# Side-chain swaps in a minibinder against PhoU

The target is PhoU, an accessory protein of the phosphate-specific transport system, from Ligilactobacillus. The site is a helical surface where hydrophobic side chains lie among many charged and polar ones.

Target sequence: MNRKFLGQLKIVHQDFIEMGLEAAEAIKLATEAFENHDLELANKVIEHDEVINNLEIKLEKKTSQLIALQQPVATNLRKVIAILKASSDVERIGDHAVDVAKAVRNINIKRRNVEIESLIREVSEQTQENLVKIVSMFAKFDEKGAVEIAKKNQEKREKINEIRKLSINAIKEDANFAEEGIDYLSIIAHIKRINDYITNLAEWIVYEEEGKITELTF

Starting sequence of the 70-residue minibinder: SKKIIKTLKEIKAIVEEMAEDFADVPDEDLIDVDEDAIPEMGPGQTLDQVVSNDVLRKVDLLIDLWEASN

Predicted complex (target, then binder):
């Protein structure tokens, strides 16, 4: 393999790792803003999304230039395509973290449900863990580890459904909770979307290694 | 959580290894594209050092962030 291509591919990989870590931070801080009703932190998360978007733009530019100048074929082209597609999924994760932060501004402090908020925090922390893990699996080309993360994401869907049911029941029991319950439903929907994009990242690791797109639904 | 911090340290080690692999590749062989794609560089820095340093600084900040939450 050409040393110039390998060196440029490793630079692109490091840029992707940075994107993934920025997205993980966004989820963590959006969750913290939600837990603490911290509007200033929520605004910081929203403003910081531009960092993720700029990293995606730079990575897209580098990958396009790498293809145009080095003309990779077969396995090497697949590696570049996988990173390019994965970067789009990470940008979507960032978008959903921003949407969680935006939802914080709608929560009424007087009508909190501590039990539901604790469950949301737990699922968000598991989501943060899985994102950081999938970034490490991408960095070390760990296809088996990526499949394991996708399986864990499937199991999390049952917990997400539990939180949705609890939020709906809370609204049914007290109509004055409707605004808070709708915000909880919105937040958990964004967390679900983030987990779906983490599964997409696992699929790109499998694509990079096997040369075919495999749907990881369990 | 402790699992996230452990994984961040693993990512740090991987990036450090990547930086060592670049050490003997000339900068012109690492990138010869649009200057807008090249990160800003200080005196005496190579391209691989600048890219790796940005990622390593972010990893260290995130380790501190998650440790503060525990």

The binder meets the site mainly through helices 1 and 4, with further contacts from the stretch between them. Every structure and outcome here is a computer prediction, and nothing has been measured in a laboratory. Each mutant is made from, and compared with, the parent, meaning the best design up to that point. Swaps always refer to binder residues.

Mutant 1. The swap p.Ile4Glu puts an acid in helix 1, where the isoleucine rests against the target's Gln128 and Glu129. Computed binding goes down sharply, and the parent keeps Ile4. The mutant cannot be placed reliably on the target. A likely reason is that glutamate gives up hydrophobic packing while bringing a negative charge close to Glu129.

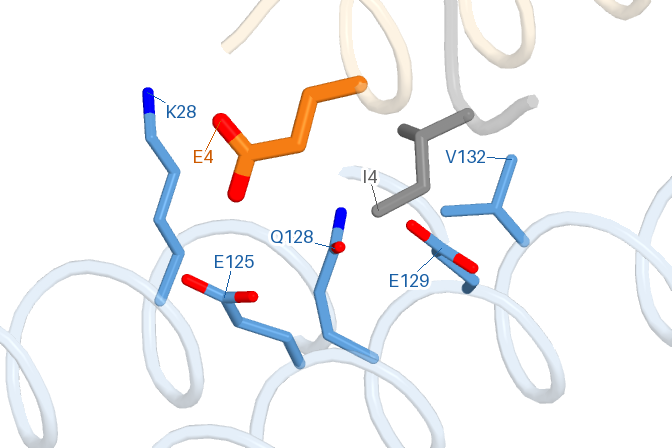
The p.Ile4Glu swap, with the old side chain in gray, the new one in orange, and target residues including Gln128, Glu129 and Val132 in blue. Only one of the repeated predictions is pictured each time, with dashes for its possible hydrogen bonds; the text goes by what most predictions agree on, which may be fewer bonds.

Mutant 2. In p.Ala13Pro, proline replaces a helix 1 alanine that has no consistent contact with the target. The predicted effect is strongly negative, and the swap is dropped. No dependable binding arrangement emerges. Proline lacks the backbone amide hydrogen that a helix needs, so it probably distorts the support for neighboring interface residues.

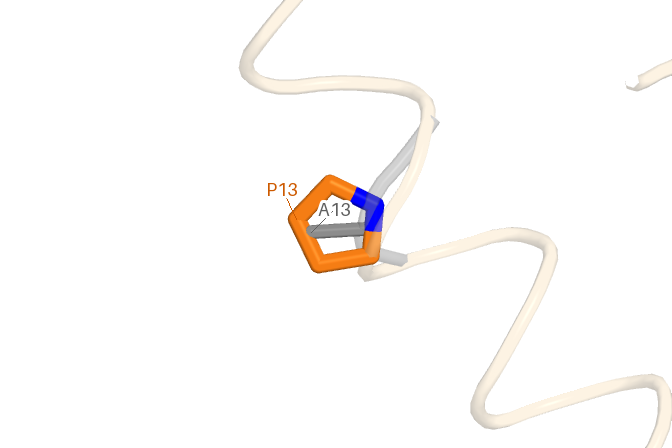
The p.Ala13Pro swap, with no target residue near enough to be drawn.

Mutant 3. The swap p.Leu8Val shortens a helix 1 side chain that lies against the target's Val132. The modelled interface deteriorates badly, so Leu8 stays. The binder's position becomes uncertain. Valine is still hydrophobic, but it reaches less far and is less favorable in a helix, and either difference could matter.

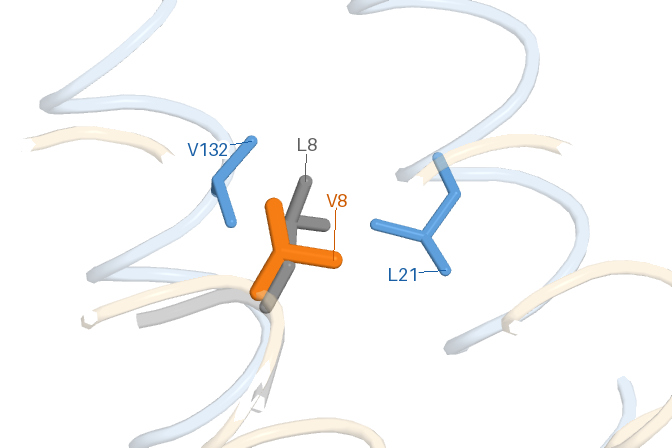
The p.Leu8Val swap beside target Leu21 and Val132.

Mutant 4. The combination p.Asp29Tyr + p.Leu30Ile + p.Val33Thr alters helix 2 and the following loop. In the parent, Asp29 grazes target Lys4 and Gln8, Leu30 has a backbone hydrogen bond with that glutamine, and Val33 leans on target Gln65. Computed binding goes down steeply, and none of the swaps is kept. There is no trustworthy complex to inspect, and the loss cannot be assigned to any one change.

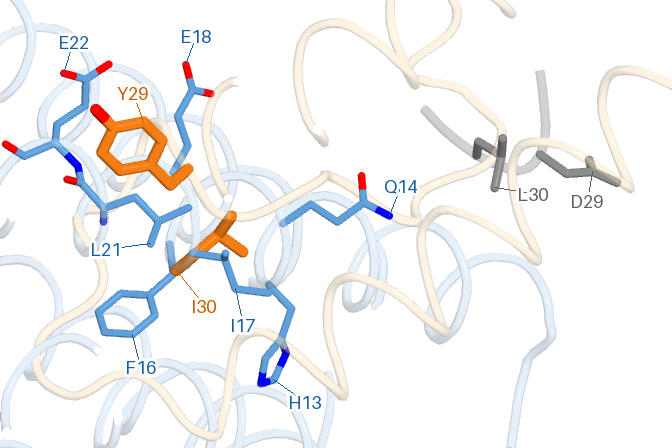
The p.Leu30Ile and p.Asp29Tyr swaps, overlaid on the parent's pose, with target residues including Gln14, Ile17, Glu18 and Leu21.

Mutant 5. With p.Phe22Leu, an aliphatic side chain replaces a helix 1 ring that sits against target Gly7 and Lys10. The modelled interface improves, and this mutant becomes the parent. Leu22 keeps both contacts and also reaches target Ile11. Nearby, binder Val15, Met18 and Asp21 gain packing against target Ile17, His13 and Lys10, respectively, which suggests that the smaller side chain lets the helix settle closer.

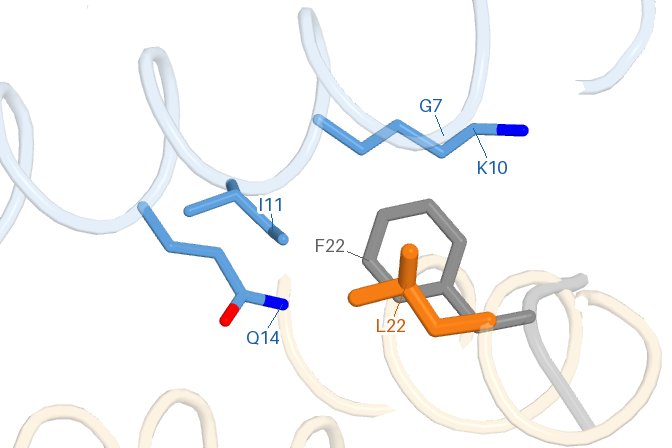
The p.Phe22Leu swap among target Gly7, Lys10, Ile11 and Gln14.

Mutant 6. The swap p.Ser52Ala removes the hydroxyl from a helix 4 serine that hydrogen-bonds to target Gln14. The predicted effect is large and negative, and the parent is unchanged. The mutant has no well-defined position on the target. Because alanine suits helices and adds no bulk, the lost hydrogen bond is the likeliest cause.

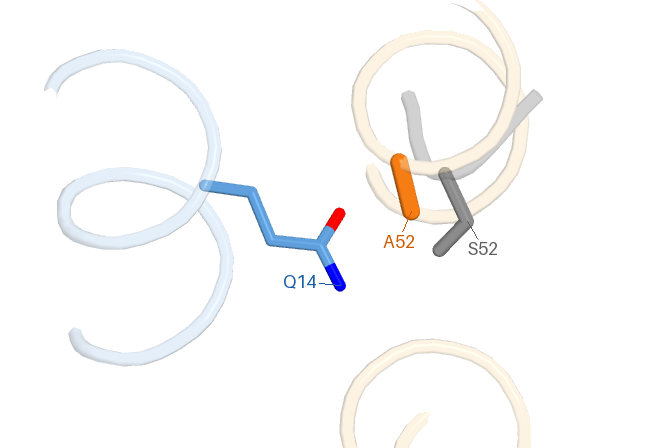
The p.Ser52Ala swap, superimposed on the parent's pose, next to target Gln14.

Mutant 7. In p.Asp24Trp + p.Val33Pro + p.Ser52Tyr, two loop positions change along with the helix 4 serine. Asp24 only brushes target Arg3, Val33 now rests on target Gln8 and Lys62, and Ser52 hydrogen-bonds to target Gln14. The modelled interface deteriorates severely, and the set is discarded. No convincing complex is predicted. Given mutant 6, losing the serine may be enough, although the loop swaps could contribute.

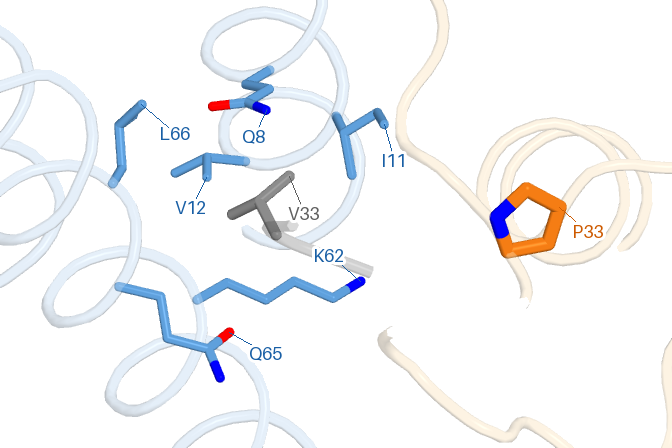
The p.Val33Pro swap, overlaid on the parent's pose, with target residues including Gln8, Ile11, Lys62 and Gln65.

Mutant 8. The swaps p.Thr7Leu + p.Asp29Tyr + p.Ser52Asp fall in helices 1, 2 and 4. Thr7 contacts target Val132 and Lys133, and Ser52 bonds to target Gln14. In this parent, Asp29 forms a salt bridge with target Arg3, packs against target Lys4 and has a backbone hydrogen bond with target Gln8. Computed binding goes down by a wide margin, so the parent stands. The mutant's placement is unreliable. Replacing Ser52 is again a plausible cause, but the effects cannot be separated.

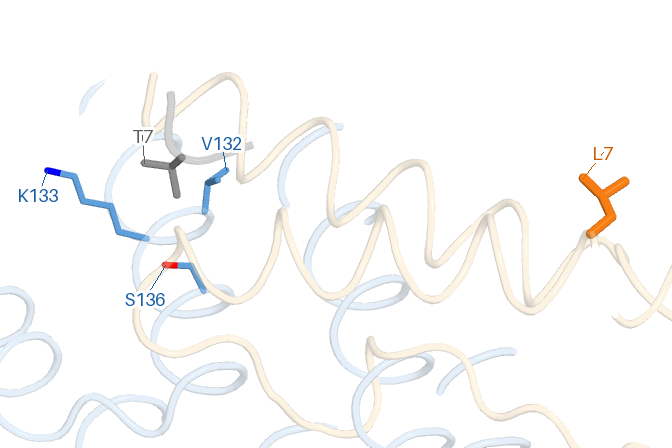
The p.Thr7Leu swap, set on the parent's pose, near target Val132, Lys133 and Ser136.

Mutant 9. The swap p.Asp54Arg reverses the charge of a helix 4 residue that makes glancing contact with target Glu18. Computed binding goes up, and Arg54 is carried forward. The arginine packs against Glu18 and forms salt bridges with both it and target Asp15. Pairing a long, positive side chain with these acids appears to outweigh the like charge of nearby target Lys62.

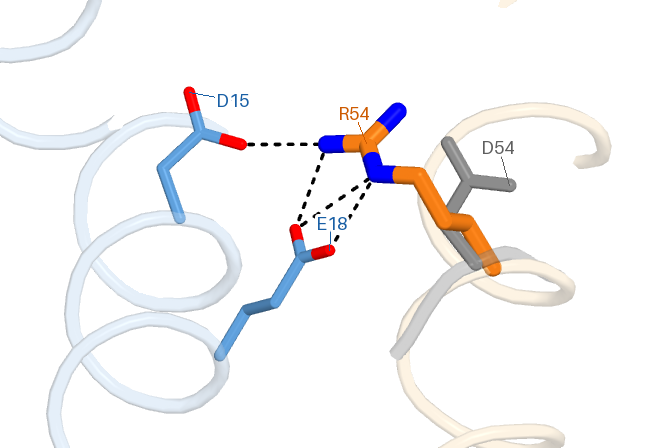
The p.Asp54Arg swap with target Asp15 and Glu18.

Mutant 10. This mutant carries p.Lys3Ala + p.Leu30Lys + p.Ser52Phe. Lys3 in helix 1 lies against target Glu129, Leu30 in helix 2 against target Gly7, and Ser52 bonds to target Gln14. The predicted effect is heavily negative, and all three swaps are left behind. The prediction settles on no clear complex. This fits the other mutants lacking Ser52, but says little about positions 3 and 30 individually.

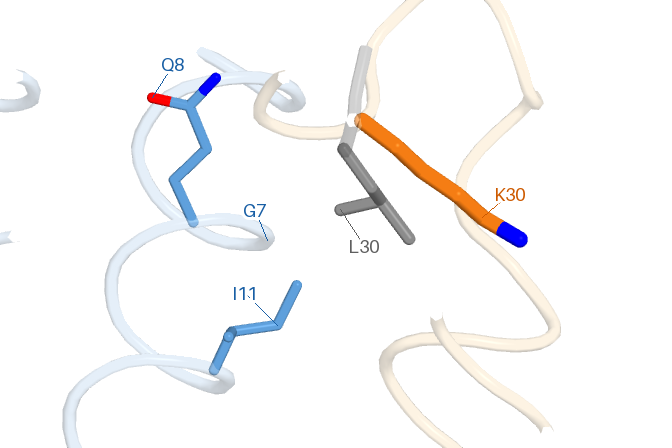
The p.Leu30Lys swap, superimposed on the parent's pose, beside target Gly7, Gln8 and Ile11.

Mutant 11. The swap p.Trp66Tyr puts a smaller aromatic in helix 4, where tryptophan contacts target Ala24, Lys28 and Gln128 and hydrogen-bonds to the last. Computed binding stays about level, and the parent retains Trp66. Tyrosine preserves these interactions except the one with Ala24, which probably explains the tolerance. Elsewhere, binder Ile11 gains contact with target Val132, while binder Ile14 loses target Ala139.

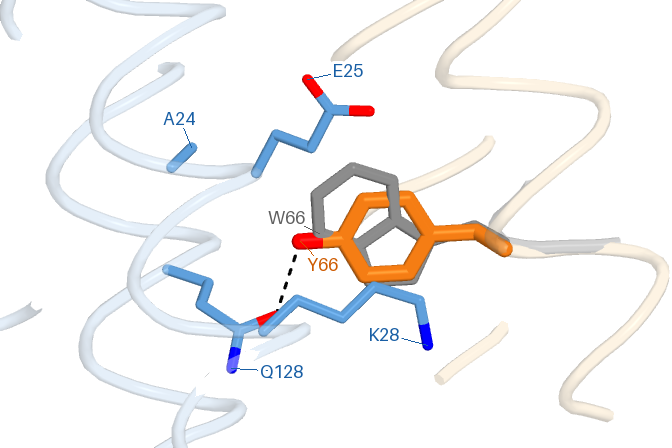
The p.Trp66Tyr swap among target Ala24, Glu25, Lys28 and Gln128.

Mutant 12. In p.Asp21Glu, a longer acid replaces the helix 1 aspartate that packs against target Lys10 and forms a salt bridge with it. The predicted effect is roughly neutral, so the parent remains as it is. Glutamate makes the same contacts, presumably because the flexible lysine accommodates either length.

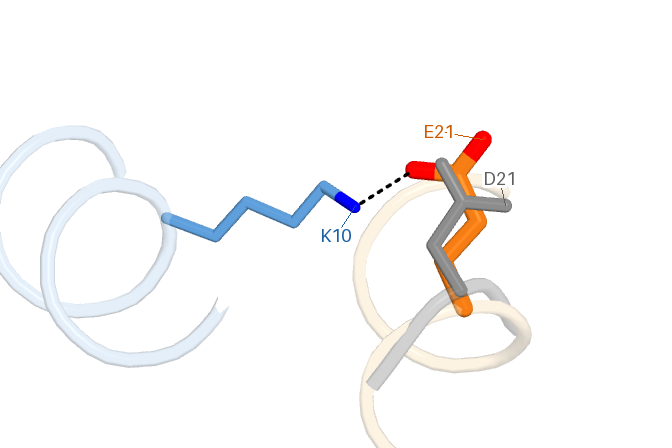
The p.Asp21Glu swap next to target Lys10.

Mutant 13. The set p.Asp21Glu + p.Leu61Tyr + p.Trp66Tyr joins the previous two swaps to one at Leu61, a helix 4 residue with no stable target contact. Asp21 pairs with target Lys10, and Trp66 touches target Ala24, Lys28 and Gln128. The modelled interface improves, and all three swaps enter the parent. Tyr61 packs against target Glu25 and hydrogen-bonds to it, while Glu21 and Tyr66 behave as they do singly. Helix 1 contacts also shift: binder Ile11 gains target Val132 and binder Met18 gains target Lys10, whereas binder Leu8, Ile14 and Leu22 lose target Val132, Ala139 and Ile11, respectively. Since the other swaps are neutral alone, Tyr61 is the likely contributor, though a joint effect remains possible.

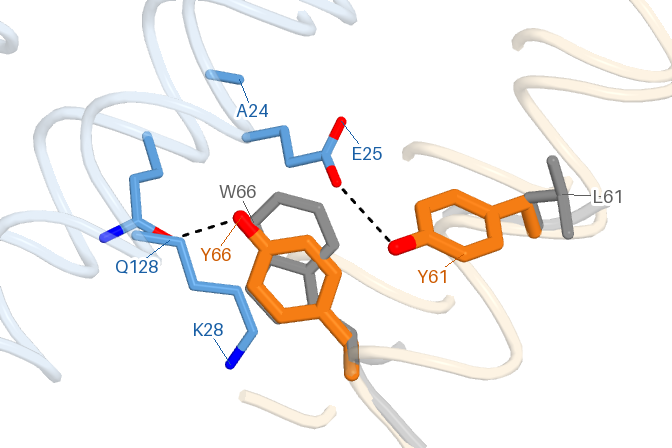
The p.Trp66Tyr and p.Leu61Tyr swaps with target Ala24, Glu25, Lys28 and Gln128.

Mutant 14. The swap p.Lys58Trp replaces a helix 4 lysine that lies along target Leu21 and Glu22 and forms salt bridges with target Glu22 and Glu25. Computed binding goes down markedly, and Lys58 stays. Tryptophan packs against all three residues, but the salt bridges disappear, as do the contacts between binder Tyr61 and target Glu25. Binder Leu8, Val15 and Leu22 gain packing elsewhere, which apparently cannot make up for the lost polar interactions.

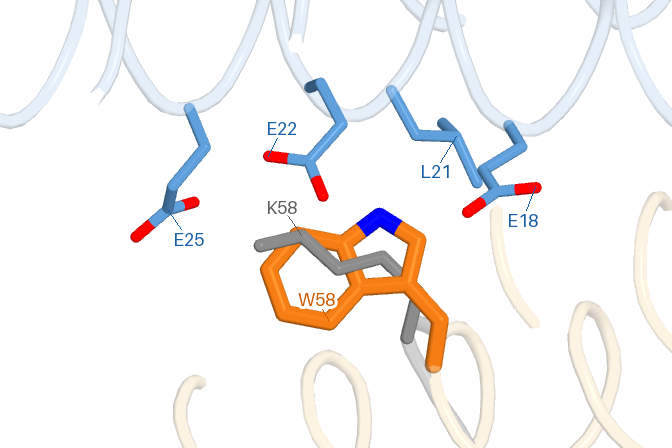
The p.Lys58Trp swap among target Glu18, Leu21, Glu22 and Glu25.

Mutant 15. With p.Asp48Ala, helix 4 loses an acid that only skims target Gln14. The predicted effect is positive, making this the new parent. Ala48 has just a faint contact with target Ile11, and binder Tyr61 loses its packing against target Glu25, so the contacts do not explain the gain. Alanine's preference for helices may play a part.

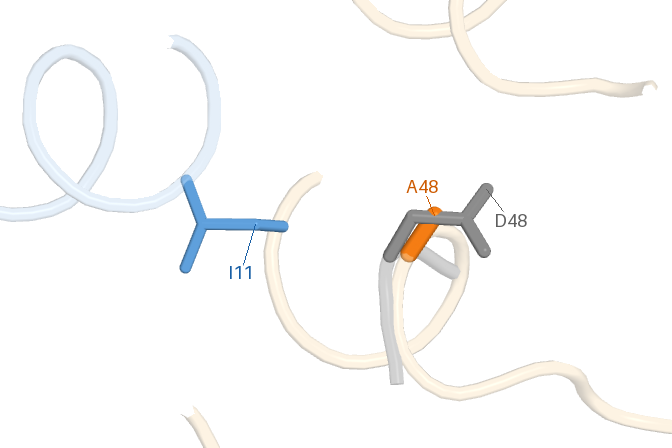
The p.Asp48Ala swap near target Ile11.

Mutant 16. The swap p.Asp34Ala removes a helix 3 aspartate that forms a salt bridge with target Lys62. Computed binding goes up, and the swap is kept. Ala34 scarcely reaches target Ile11, but binder Val33 gains packing and a backbone hydrogen bond with Lys62. This local rearrangement may repay the lost salt bridge, even though binder Asp36 now sits near the like charge of target Asp15.

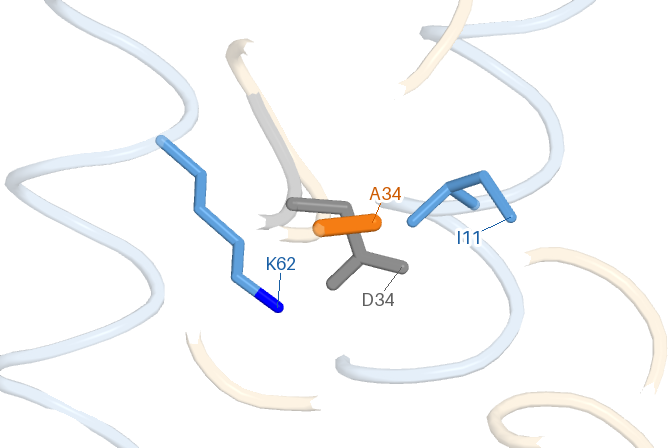
The p.Asp34Ala swap with target Ile11 and Lys62.

Mutant 16 is the best design overall, with predicted binding far above that of the starting sequence. It carries p.Asp21Glu + p.Phe22Leu + p.Asp34Ala + p.Asp48Ala + p.Asp54Arg + p.Leu61Tyr + p.Trp66Tyr.

Final sequence: SKKIIKTLKEIKAIVEEMAEELADVPDEDLIDVAEDAIPEMGPGQTLAQVVSNRVLRKVDYLIDLYEASN

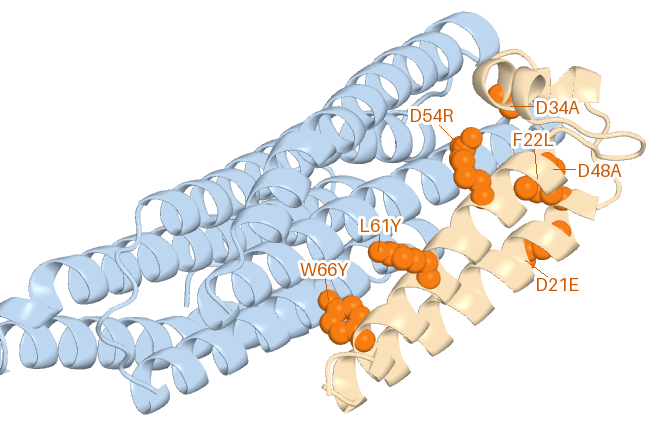
The whole final complex, with the target in pale blue, the binder in pale orange, and side chains that differ from the start as orange spheres.

On binder helix 4, the predictions favor positive side chains facing the target's acidic stripe: Arg54 toward Asp15 and Glu18, and Lys58 toward Glu22 and Glu25. They also favor serine at position 52 to hydrogen-bond with target Gln14, and probably tyrosine at 61 to reach target Glu25. Position 66 accepts tryptophan or tyrosine, both of which can pack against target Lys28 and bond to target Gln128.

On binder helix 1, the predictions favor hydrophobic side chains of a particular size, with isoleucine at 4, leucine over valine at 8, and leucine over phenylalanine at 22. Either acid serves at 21, opposite target Lys10. At binder positions 34 and 48, alanine is preferred to aspartate. The changes predicted to cost most, and so to be avoided, are glutamate at 4, valine at 8, proline at 13, tryptophan in place of Lys58, and the loss of Ser52.